# Antibody Fv variants against DOPA 4,5-dioxygenase

The starting design was an antibody Fv modelled against a surface of DOPA 4,5-dioxygenase made mostly of loops.

Target sequence: MTPTPRIKGFHAHVYFDAASLDQARELCEEAARRFPLKMGRVHEKPVGPHPDWSCQLAFKPELFGEVIPWLALHRDGLTVLVHPITGSDLRDHRDYPMWMGAIRPLDLSCLEDGEIEYEL

Starting design: VH: EVQLVQSGAEVKKPGESLKISCKGSGYKFMMFYVGWVRQMPGKGLEWMGYIFARRGFTRYSEKFKVQVTISADKSISTAYLQWSSLKASDTAMYYCARLNNETDQQDYFDVWGQGTLVTVSS VL: DIVMTQTPLSLSVTPGQPASISCRSSQSLVDNTGNIYLHWYLQKPGQSPQLLIYEASNRFSGVPDRFSGSGSGTDFTLKISRVEAEDVGVYYCMQDFSTPYTFGQGTKVEIK

Co-folded model of the target and the binder:
């Protein structure tokens, strides 16, 4: 039985395509204005394990109860992947994904076992 | 060492088809985007599009979207640029280049092929 | 499309003297978190382009420290503190803030 890992933070990945790019950018920018989180690049191509275009929001565990409900109410049809940061990128995406909207196929083969950079 | 090696120069007539290649070595080819850049004689650089060989995902500059097809064969680590019907205005040098993927932050070209000169004349 | 404008388009420099190239974008290349989406390439005569500077100011591996980049927002500068014969070629700025990725027109640097 493997010990339960400690959660050090969360990533929320907002998914979109060319038609919803402006919508997704505005959602992520509004989240970054409203909460002390780190907004990543608005990717206009699939990167890493993600099947769609995406933008990452990174935040500390204490913000989970504020950020996640806000995203749920304001995503307006956009799919969002949420996962904890526990120290293993592969484990976090394979074992602990949480989805708002449609479950999307992740490409885990690009993820390596290794140290993950912690918190902003 | 990371390399992109392109196919040799081509001399063609208007209306002919053409497929040029870009072979990657020294890295996991299918894990990186490969872009194509055109340079018309005496002119600057123009981004044409890119491909992610692992998934076959492509993106085109709107300017080139209907003029060329970008494809890849990940089993031989090769990207392709092809025309179904060449025009004289397609005369140019064509480069392939690898997008940097190390930080997932920036899309600059860190490794370039040597270029393929395509000449289309009647 | 983001338009990239370089000045000057041509530059003739006495060996050992400084050179400066300007690149201006039609919109900001800095995102809300401070990332800068501007890069510089050199195309030497008869060669493929090669990366010089990424993210406005970071020298790529093997690039001499006489090359430096600066700028933010819409205005960026590449400087060569002492031009050498091997620096001859065409310099391009490029943005990757959004697709289509676009290049400046190029600045041809020659030795007089």
């Amino acid at each position: 039985m493997t010990p339960t890992p400690r959660i050090k933070g969360f990533h929320a990945h907002v998914y979109f395509d060319a038609a919803s790019l402006d919508q997704a950018r505005e959602l992520c920018e509004e989240a970054a204005r409203r909460f002390p989180l780190k907004m990543g690049r608005v990717h206009e191509k699939p990167v890493g394990p993600h099947p769609d275009w995406s933008c990452q929001l990174a935040f500390k565990p204490e913000l989970f109860g504020e950020v996640i409900p806000w995203l749920a109410l304001h995503r307006d049809g956009l799919t969002v992947l949420v996962h904890p940061i526990t120290g293993s990128d592969l484990r976090d995406h394979r074992d602990y994904p949480m989805w708002m909207g449609a479950i999307r196929p992740l490409d885990l083969s690009c993820l390596e076992d290794g140290e993950i950079e912690y918190e902003l | 060492e990371v390399q992109l090696v392109q196919s040799g120069a081509e001399v063609k007539k208007p209306g002919e088809s053409l497929k040029i290649s870009c072979k990657g070595s020294g890295y996991k080819f299918m894990m990186f985007y490969v872009g194509w850049v055109r340079q018309m004689p005496g002119k600057g650089l123009e981004w044409m599009g890119y491909i992610f060989a692992r998934r076959g995902f492509t993106r085109y500059s709107e300017k080139f979207k209907v003029q060329v097809t970008i494809s890849a064969d990940k089993s031989i680590s090769t990207a392709y640029l092809q025309w179904s019907s060449l025009k004289a205005s397609d005369t140019a040098m064509y480069y392939c280049a690898r997008l940097n993927n190390e930080t997932d932050q920036q899309d600059y070209f860190d490794v370039w092929g040597q270029g393929t000169l395509v000449t289309v004349s009647s | 499309d983001i338009v990239m404008t370089q000045t000057p388009l041509s530059l003739s420099v006495t060996p050992g003297q400084p050179a400066s190239i300007s690149c201006r974008s039609s919109q900001s290349l800095v995102d809300n978190t401070g990332n800068i989406y501007l890069h510089w390439y050199l195309q030497k005569p008869g060669q493929s382009p090669q990366l010089l500077i990424y993210e406005a100011s970071n020298r790529f591996s093997g690039v001499p420290d006489r090359f430096s980049g600066s700028g933010s927002g819409t205005d960026f500068t590449l400087k060569i503190s002492r031009v050498e014969a091997e620096d001859v070629g065409v310099y391009y700025c490029m943005q990757d803030f959004s697709t289509p990725y676009t290049f400046g027109q190029g600045t041809k640097v020659e030795i007089k």

All structures and outcomes here came from computed predictions of the interface, not from measurements. Binder residues are marked HC (heavy chain) or LC (light chain), and unmarked residues are the target's. Numbering is sequential along each chain shown.

The Fv straddled the target loop from Met39 to Pro51. HC Tyr33, HC Tyr50 and HC Phe57 gathered around Lys45 and Pro46, while HC Arg59 paired with Glu44. HC Asp107 formed salt bridges with Arg41 and Lys45, and LC Asp96 and LC Tyr37 also held Arg41. On one flank, CDR-L1 reached Glu29 and Met39. On the other, HC Met31 and HC Arg54 met a second target loop at Asp107, Ser109 and Cys110.

## Design 1: LC p.Thr99Ile

Adding LC p.Thr99Ile was predicted to make binding about the same as in the starting design, which remained the current lead. The threonine in CDR-L3 had hydrogen-bonded to Glu44, whereas isoleucine, lacking a hydroxyl, only grazed it. Elsewhere, HC Gln105 gained a hydrogen bond to the Arg41 backbone. The lost bond was apparently either minor or compensated.

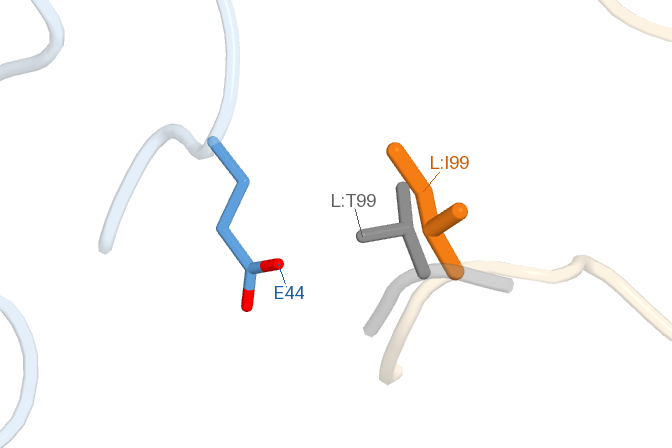
LC p.Thr99Ile beside Glu44, with the old side chain in gray, the new one in orange and the target in blue. Here and below, any dashes link polar atoms that lie close in one sampled model; a bond that most other predictions lack is treated as absent in the text.

## Design 2: HC p.Tyr50Gln and HC p.Arg55Asn

Engineered into the current lead, HC p.Tyr50Gln and HC p.Arg55Asn loosened predicted binding. In CDR-H2, the tyrosine had rested against Lys45 and hydrogen-bonded to the Glu44 backbone, while the arginine had leaned on Pro51. The variant could not be placed reliably on the target, so its contacts were unknown. The smaller amides may have lacked the necessary surface and reach, but neither mutation could be blamed individually.

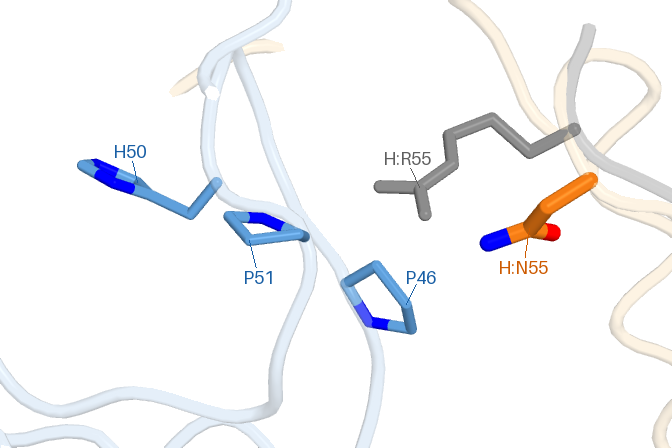
HC p.Arg55Asn with target residues Pro46, His50 and Pro51.

## Design 3: LC p.Ser98Asn

Given LC p.Ser98Asn, the variant was expected to roughly equal the current lead in binding. This CDR-L3 serine had only brushed Glu44, and asparagine made similarly faint contact with Glu44 and Arg25, suggesting a peripheral position. New hydrogen bonds from HC Gln105 and LC Thr33 to the backbones of Arg41 and Met39, respectively, brought no evident advantage.

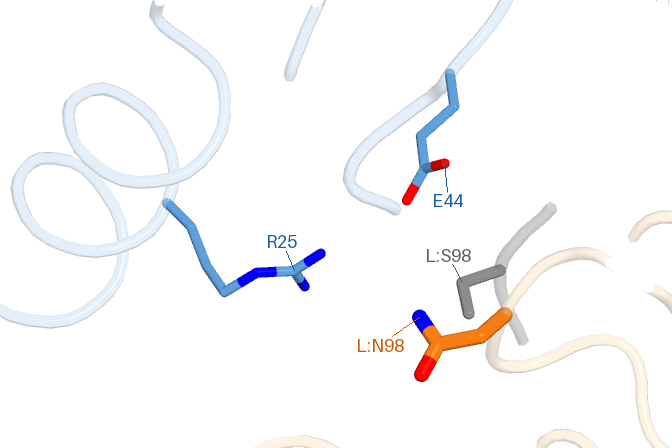
LC p.Ser98Asn with target residues Arg25 and Glu44.

## Design 4: HC p.Tyr33Gln and HC p.Arg59Val

With HC p.Tyr33Gln and HC p.Arg59Val, the Fv was predicted to be a poorer binder than the current lead. The CDR-H1 tyrosine had lain against Lys45 and hydrogen-bonded to the Pro46 backbone. The CDR-H2 arginine had engaged both the carboxylate and backbone of Glu44 and touched Trp53. No dependable model of the new complex emerged. Valine cannot replace those polar contacts, and glutamine has no ring, so either change could have contributed.

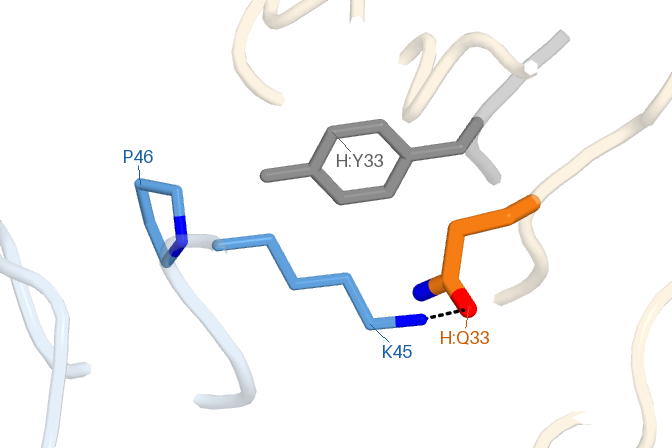
HC p.Tyr33Gln with target residues Lys45 and Pro46.

## Design 5: HC p.Gln105Arg

Introducing HC p.Gln105Arg kept predicted affinity near that of the current lead. The backbone of this CDR-H3 glutamine had hydrogen-bonded to Arg41, which the new arginine scarcely reached. HC Gln106 bonded to Arg41 instead, and HC Thr103 replaced HC Asp104 as the partner of His43. HC Arg54 switched its hydrogen bond from Ser109 to the Gly48 backbone, and HC Arg59 lost its salt bridge with Glu44. Gains and losses seemed to cancel.

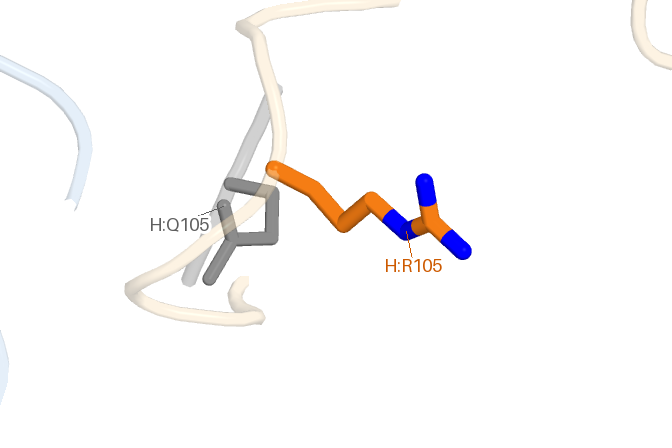
HC p.Gln105Arg, with no target residue close enough to be drawn.

## Design 6: HC p.Tyr33Met

Adding HC p.Tyr33Met was predicted to make binding weaker than in the current lead. The mutation removed the ring that lay against Lys45 and the hydroxyl suited to bonding with the Pro46 backbone, and the Fv's placement became uncertain. As a single change, it suggested that a flexible hydrophobic chain was not enough at this position.

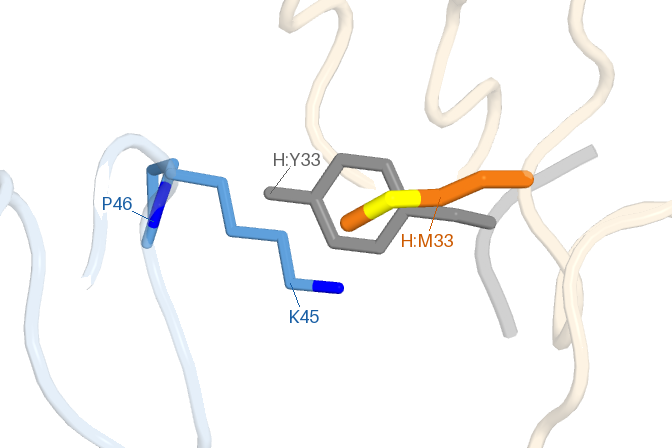
HC p.Tyr33Met with target residues Lys45 and Pro46.

## Design 7: HC p.Leu99Trp

Engineered into the current lead, HC p.Leu99Trp loosened modelled binding. The CDR-H3 leucine had made only marginal contact with Lys45, and the tryptophan variant had no trustworthy bound structure, so the contacts did not explain the result. Possibly the bulky indole crowded the binder residues around Lys45 or distorted CDR-H3.

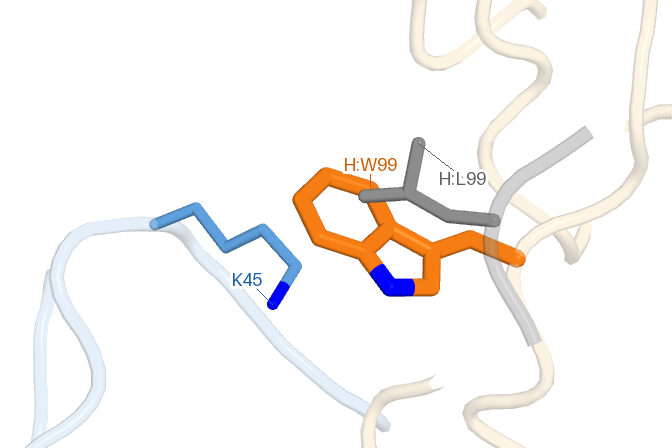
HC p.Leu99Trp with target residue Lys45.

## Design 8: HC p.Tyr33Arg and HC p.Gln105Asp

Given HC p.Tyr33Arg and HC p.Gln105Asp, the variant was expected to fall short of the current lead in binding. The tyrosine had held Lys45 and Pro46, and the glutamine's backbone had bonded to Arg41. Neither replacement could be positioned with confidence. Trading the ring for a positive charge beside Lys45 was a plausible cause, consistent with the other HC Tyr33 replacements, though the aspartate's effect was not isolated.

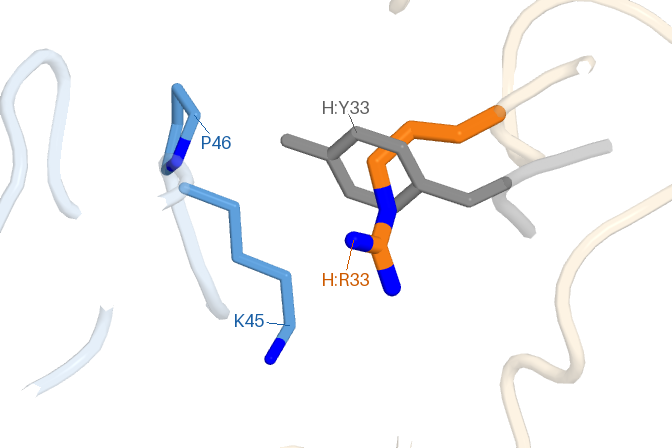
HC p.Tyr33Arg with target residues Lys45 and Pro46.

## Design 9: LC p.Thr33Gln

Introducing LC p.Thr33Gln raised predicted affinity, and this design became the current lead. At this CDR-L1 position, both threonine and glutamine sat against Met39. Elsewhere, HC Gln105 gained a hydrogen bond to the Arg41 backbone and HC Arg59 lost contact with Trp53. The longer side chain may have fitted Met39 better, but the contacts left the cause unclear, since the same new bond had appeared in designs 1 and 3 without benefit.

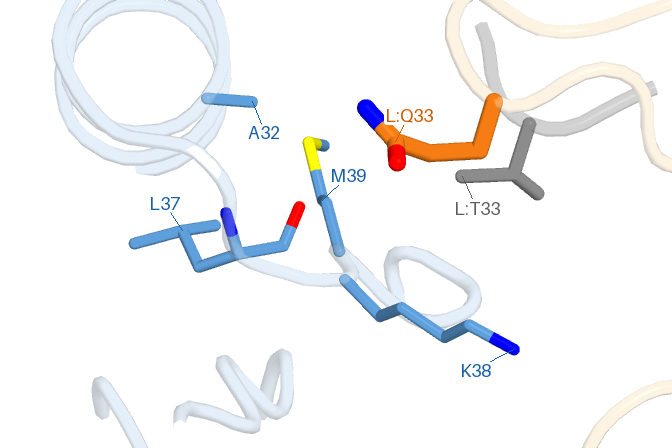
LC p.Thr33Gln with target residues Ala32, Leu37, Lys38 and Met39.

## Design 10: HC p.Arg54Leu

With HC p.Arg54Leu, the Fv was predicted to be a far better binder than the current lead, and the mutation was carried forward. The CDR-H2 arginine had formed a salt bridge with the target's Asp107 and a hydrogen bond to Ser109. Leucine gave up both, stayed against Asp107 and added contact with Cys110. HC Met30 now touched Ser109, and HC Phe52 settled onto Pro46 and Val47.

Exposed salt bridges often yield little, because water already solvates both charges well. The shorter, nonpolar leucine probably let this flank seat more closely against both target loops.

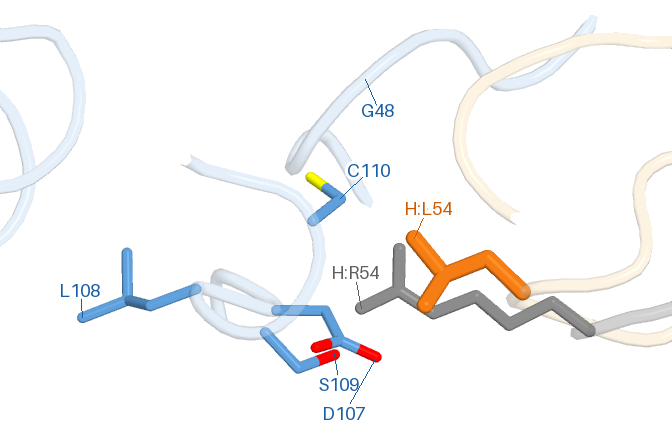
HC p.Arg54Leu with target residues Gly48, Asp107, Leu108, Ser109 and Cys110.

## Design 11: HC p.Met30Ile

Adding HC p.Met30Ile was predicted to make binding tighter, and this design took over as the current lead. The CDR-H1 methionine had contacted only Ser109, whereas isoleucine covered both Ser109 and Cys110. A branched, less flexible side chain may have extended the nonpolar patch around Cys110 while losing less freedom on binding.

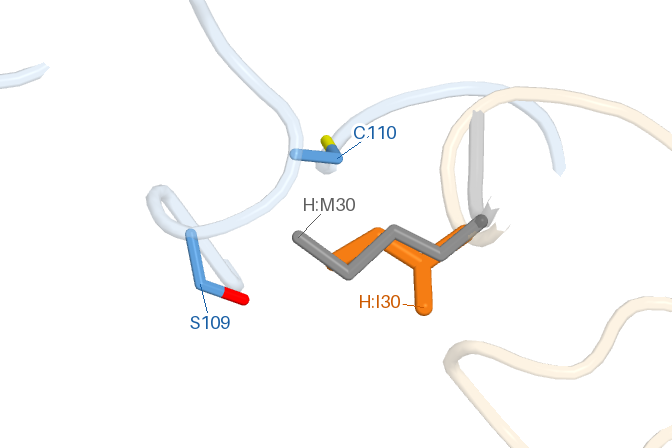
HC p.Met30Ile with target residues Ser109 and Cys110.

## Design 12: HC p.Met31Ala and HC p.Gln105Ile

Engineered into the current lead, HC p.Met31Ala and HC p.Gln105Ile tightened predicted binding, and both were kept. In CDR-H1, alanine retained methionine's contact with Cys110 with much less bulk. In CDR-H3, isoleucine lay against Gly40 and bonded to Arg41 through its backbone, as glutamine had. The backbones of HC Asp104 and LC Phe97 gained hydrogen bonds to His43 and Arg41, respectively. This suggested a snugger fit, but the credit could not be divided between the mutations.

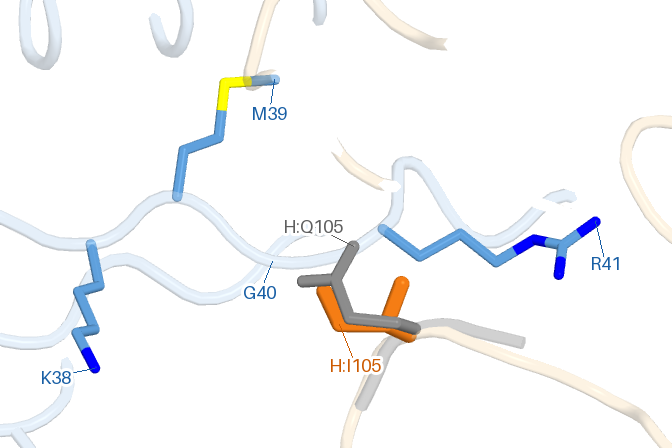
HC p.Gln105Ile with target residues Lys38, Met39, Gly40 and Arg41.

## Design 13: HC p.Ile105Arg

Given HC p.Ile105Arg, the variant was expected to fall short of the current lead in binding. Isoleucine had engaged Gly40 and Arg41, but arginine found no lasting partner. Neighbouring HC Asp104 lost hydrogen bonds with Arg41 and His43 and paired with Lys38, while HC Thr103 bonded to Gln56. A positive charge near Arg41 may have shifted CDR-H3. Arginine had also rearranged contacts in design 5, where there was perhaps less to lose.

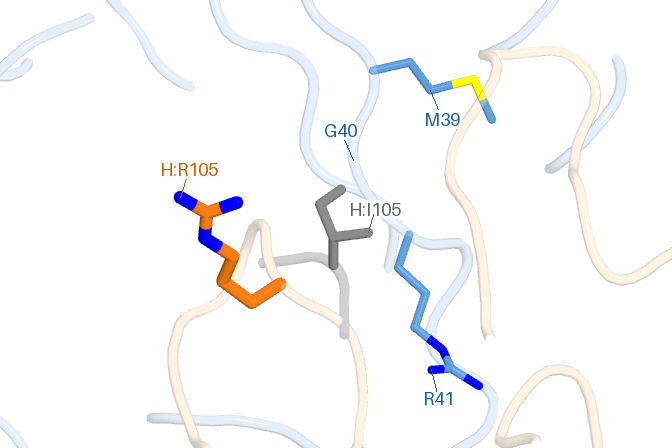
HC p.Ile105Arg with target residues Met39, Gly40 and Arg41.

## Design 14: HC p.Arg55Gln

With HC p.Arg55Gln, predicted binding was on par with the current lead, which stayed in place. The CDR-H2 arginine had rested on Pro46 and Pro51 and hydrogen-bonded to the backbones of Pro49 and His50. Glutamine kept only the Pro46 contact and the His50 bond, so the charge and extra reach appeared dispensable.

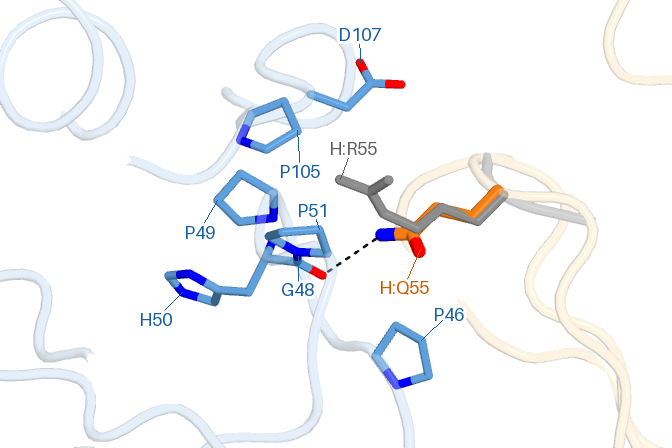
HC p.Arg55Gln with target residues including Pro46, Pro49, His50 and Pro51.

## Design 15: LC p.Phe97Ala

Introducing LC p.Phe97Ala kept computed affinity about level with the current lead, and the mutation was not adopted. This CDR-L3 position bonded to Arg41 through its backbone both before and after, which probably explained why the ring could be spared. HC Ile105 also came into contact with Arg41.

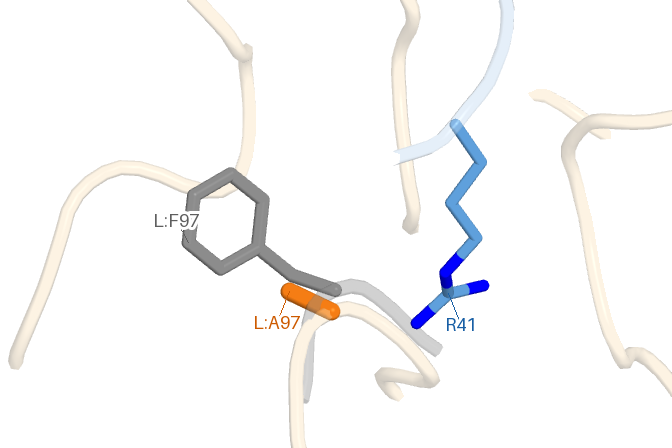
LC p.Phe97Ala with target residue Arg41.

## Design 16: HC p.Ala31Phe

Adding HC p.Ala31Phe was predicted to make binding weaker than in the current lead, so alanine stayed. Phenylalanine touched Ser109 as well as alanine's partner, Cys110. However, nearby HC Lys28 lost its contact with Cys110 and its hydrogen bonds to the Ser109 and Leu111 backbones. The rigid ring may have wedged that part of CDR-H1 away from the target.

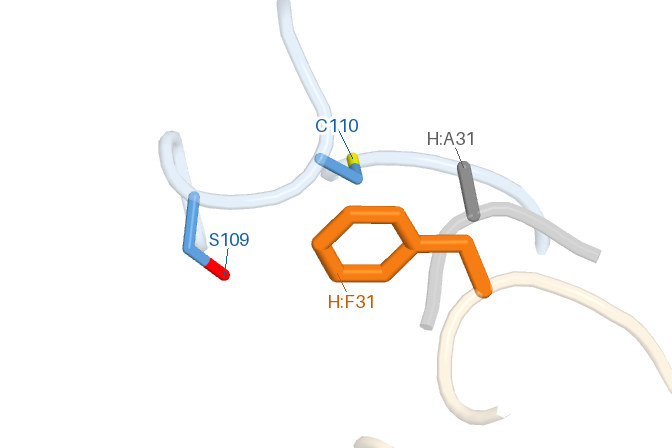
HC p.Ala31Phe with target residues Ser109 and Cys110.

## The final design

Design 12 was the best overall and was predicted to bind far better than the start, with a confidently modelled interface. It carried LC p.Thr33Gln, HC p.Met30Ile, HC p.Met31Ala, HC p.Arg54Leu and HC p.Gln105Ile.

Final sequence: VH: EVQLVQSGAEVKKPGESLKISCKGSGYKFIAFYVGWVRQMPGKGLEWMGYIFALRGFTRYSEKFKVQVTISADKSISTAYLQWSSLKASDTAMYYCARLNNETDIQDYFDVWGQGTLVTVSS VL: DIVMTQTPLSLSVTPGQPASISCRSSQSLVDNQGNIYLHWYLQKPGQSPQLLIYEASNRFSGVPDRFSGSGSGTDFTLKISRVEAEDVGVYYCMQDFSTPYTFGQGTKVEIK

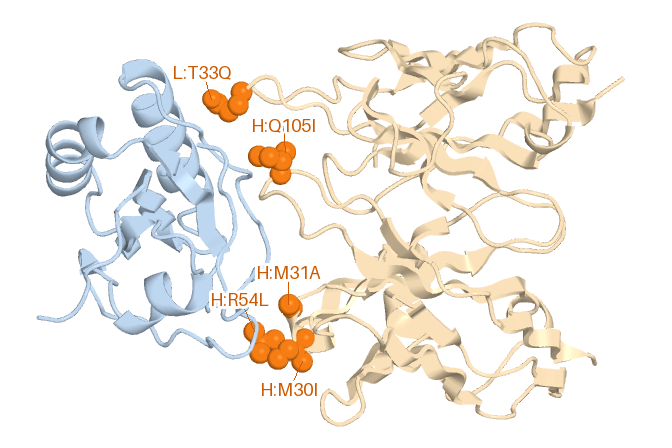
The whole final complex, with the target in pale blue, the binder in pale orange and the side chains that differ from the start as orange spheres.

## What the target wanted from a binder

The predictions favored an aromatic core around Lys45 and Pro46, formed by HC Tyr33, HC Tyr50, HC Phe52 and HC Phe57. The evidence was strongest for HC Tyr33, since every design replacing it fared worse. In the final model, acidic HC Asp107 and LC Asp96 paired with Arg41, the former also with Lys45, and HC Asp104 hydrogen-bonded to Arg41 and His43, though these positions were never varied.

Around Cys110, the predictions favored compact nonpolar side chains: above all leucine at HC 54, then isoleucine at HC 30. Alanine at HC 31 and isoleucine at HC 105 were favored as a pair, and glutamine at LC 33 suited the edge by Met39. LC 97, LC 98 and LC 99 each tolerated a substitution without gain, and HC 55 accepted glutamine.

The changes to avoid were large rings at HC 31 or HC 99, arginine in place of HC Ile105, and the double mutations that removed HC Tyr50 with HC Arg55, or HC Tyr33 with HC Arg59. Overall, the predictions favored keeping the core intact and fitting the flanks closely, even at the cost of a salt bridge.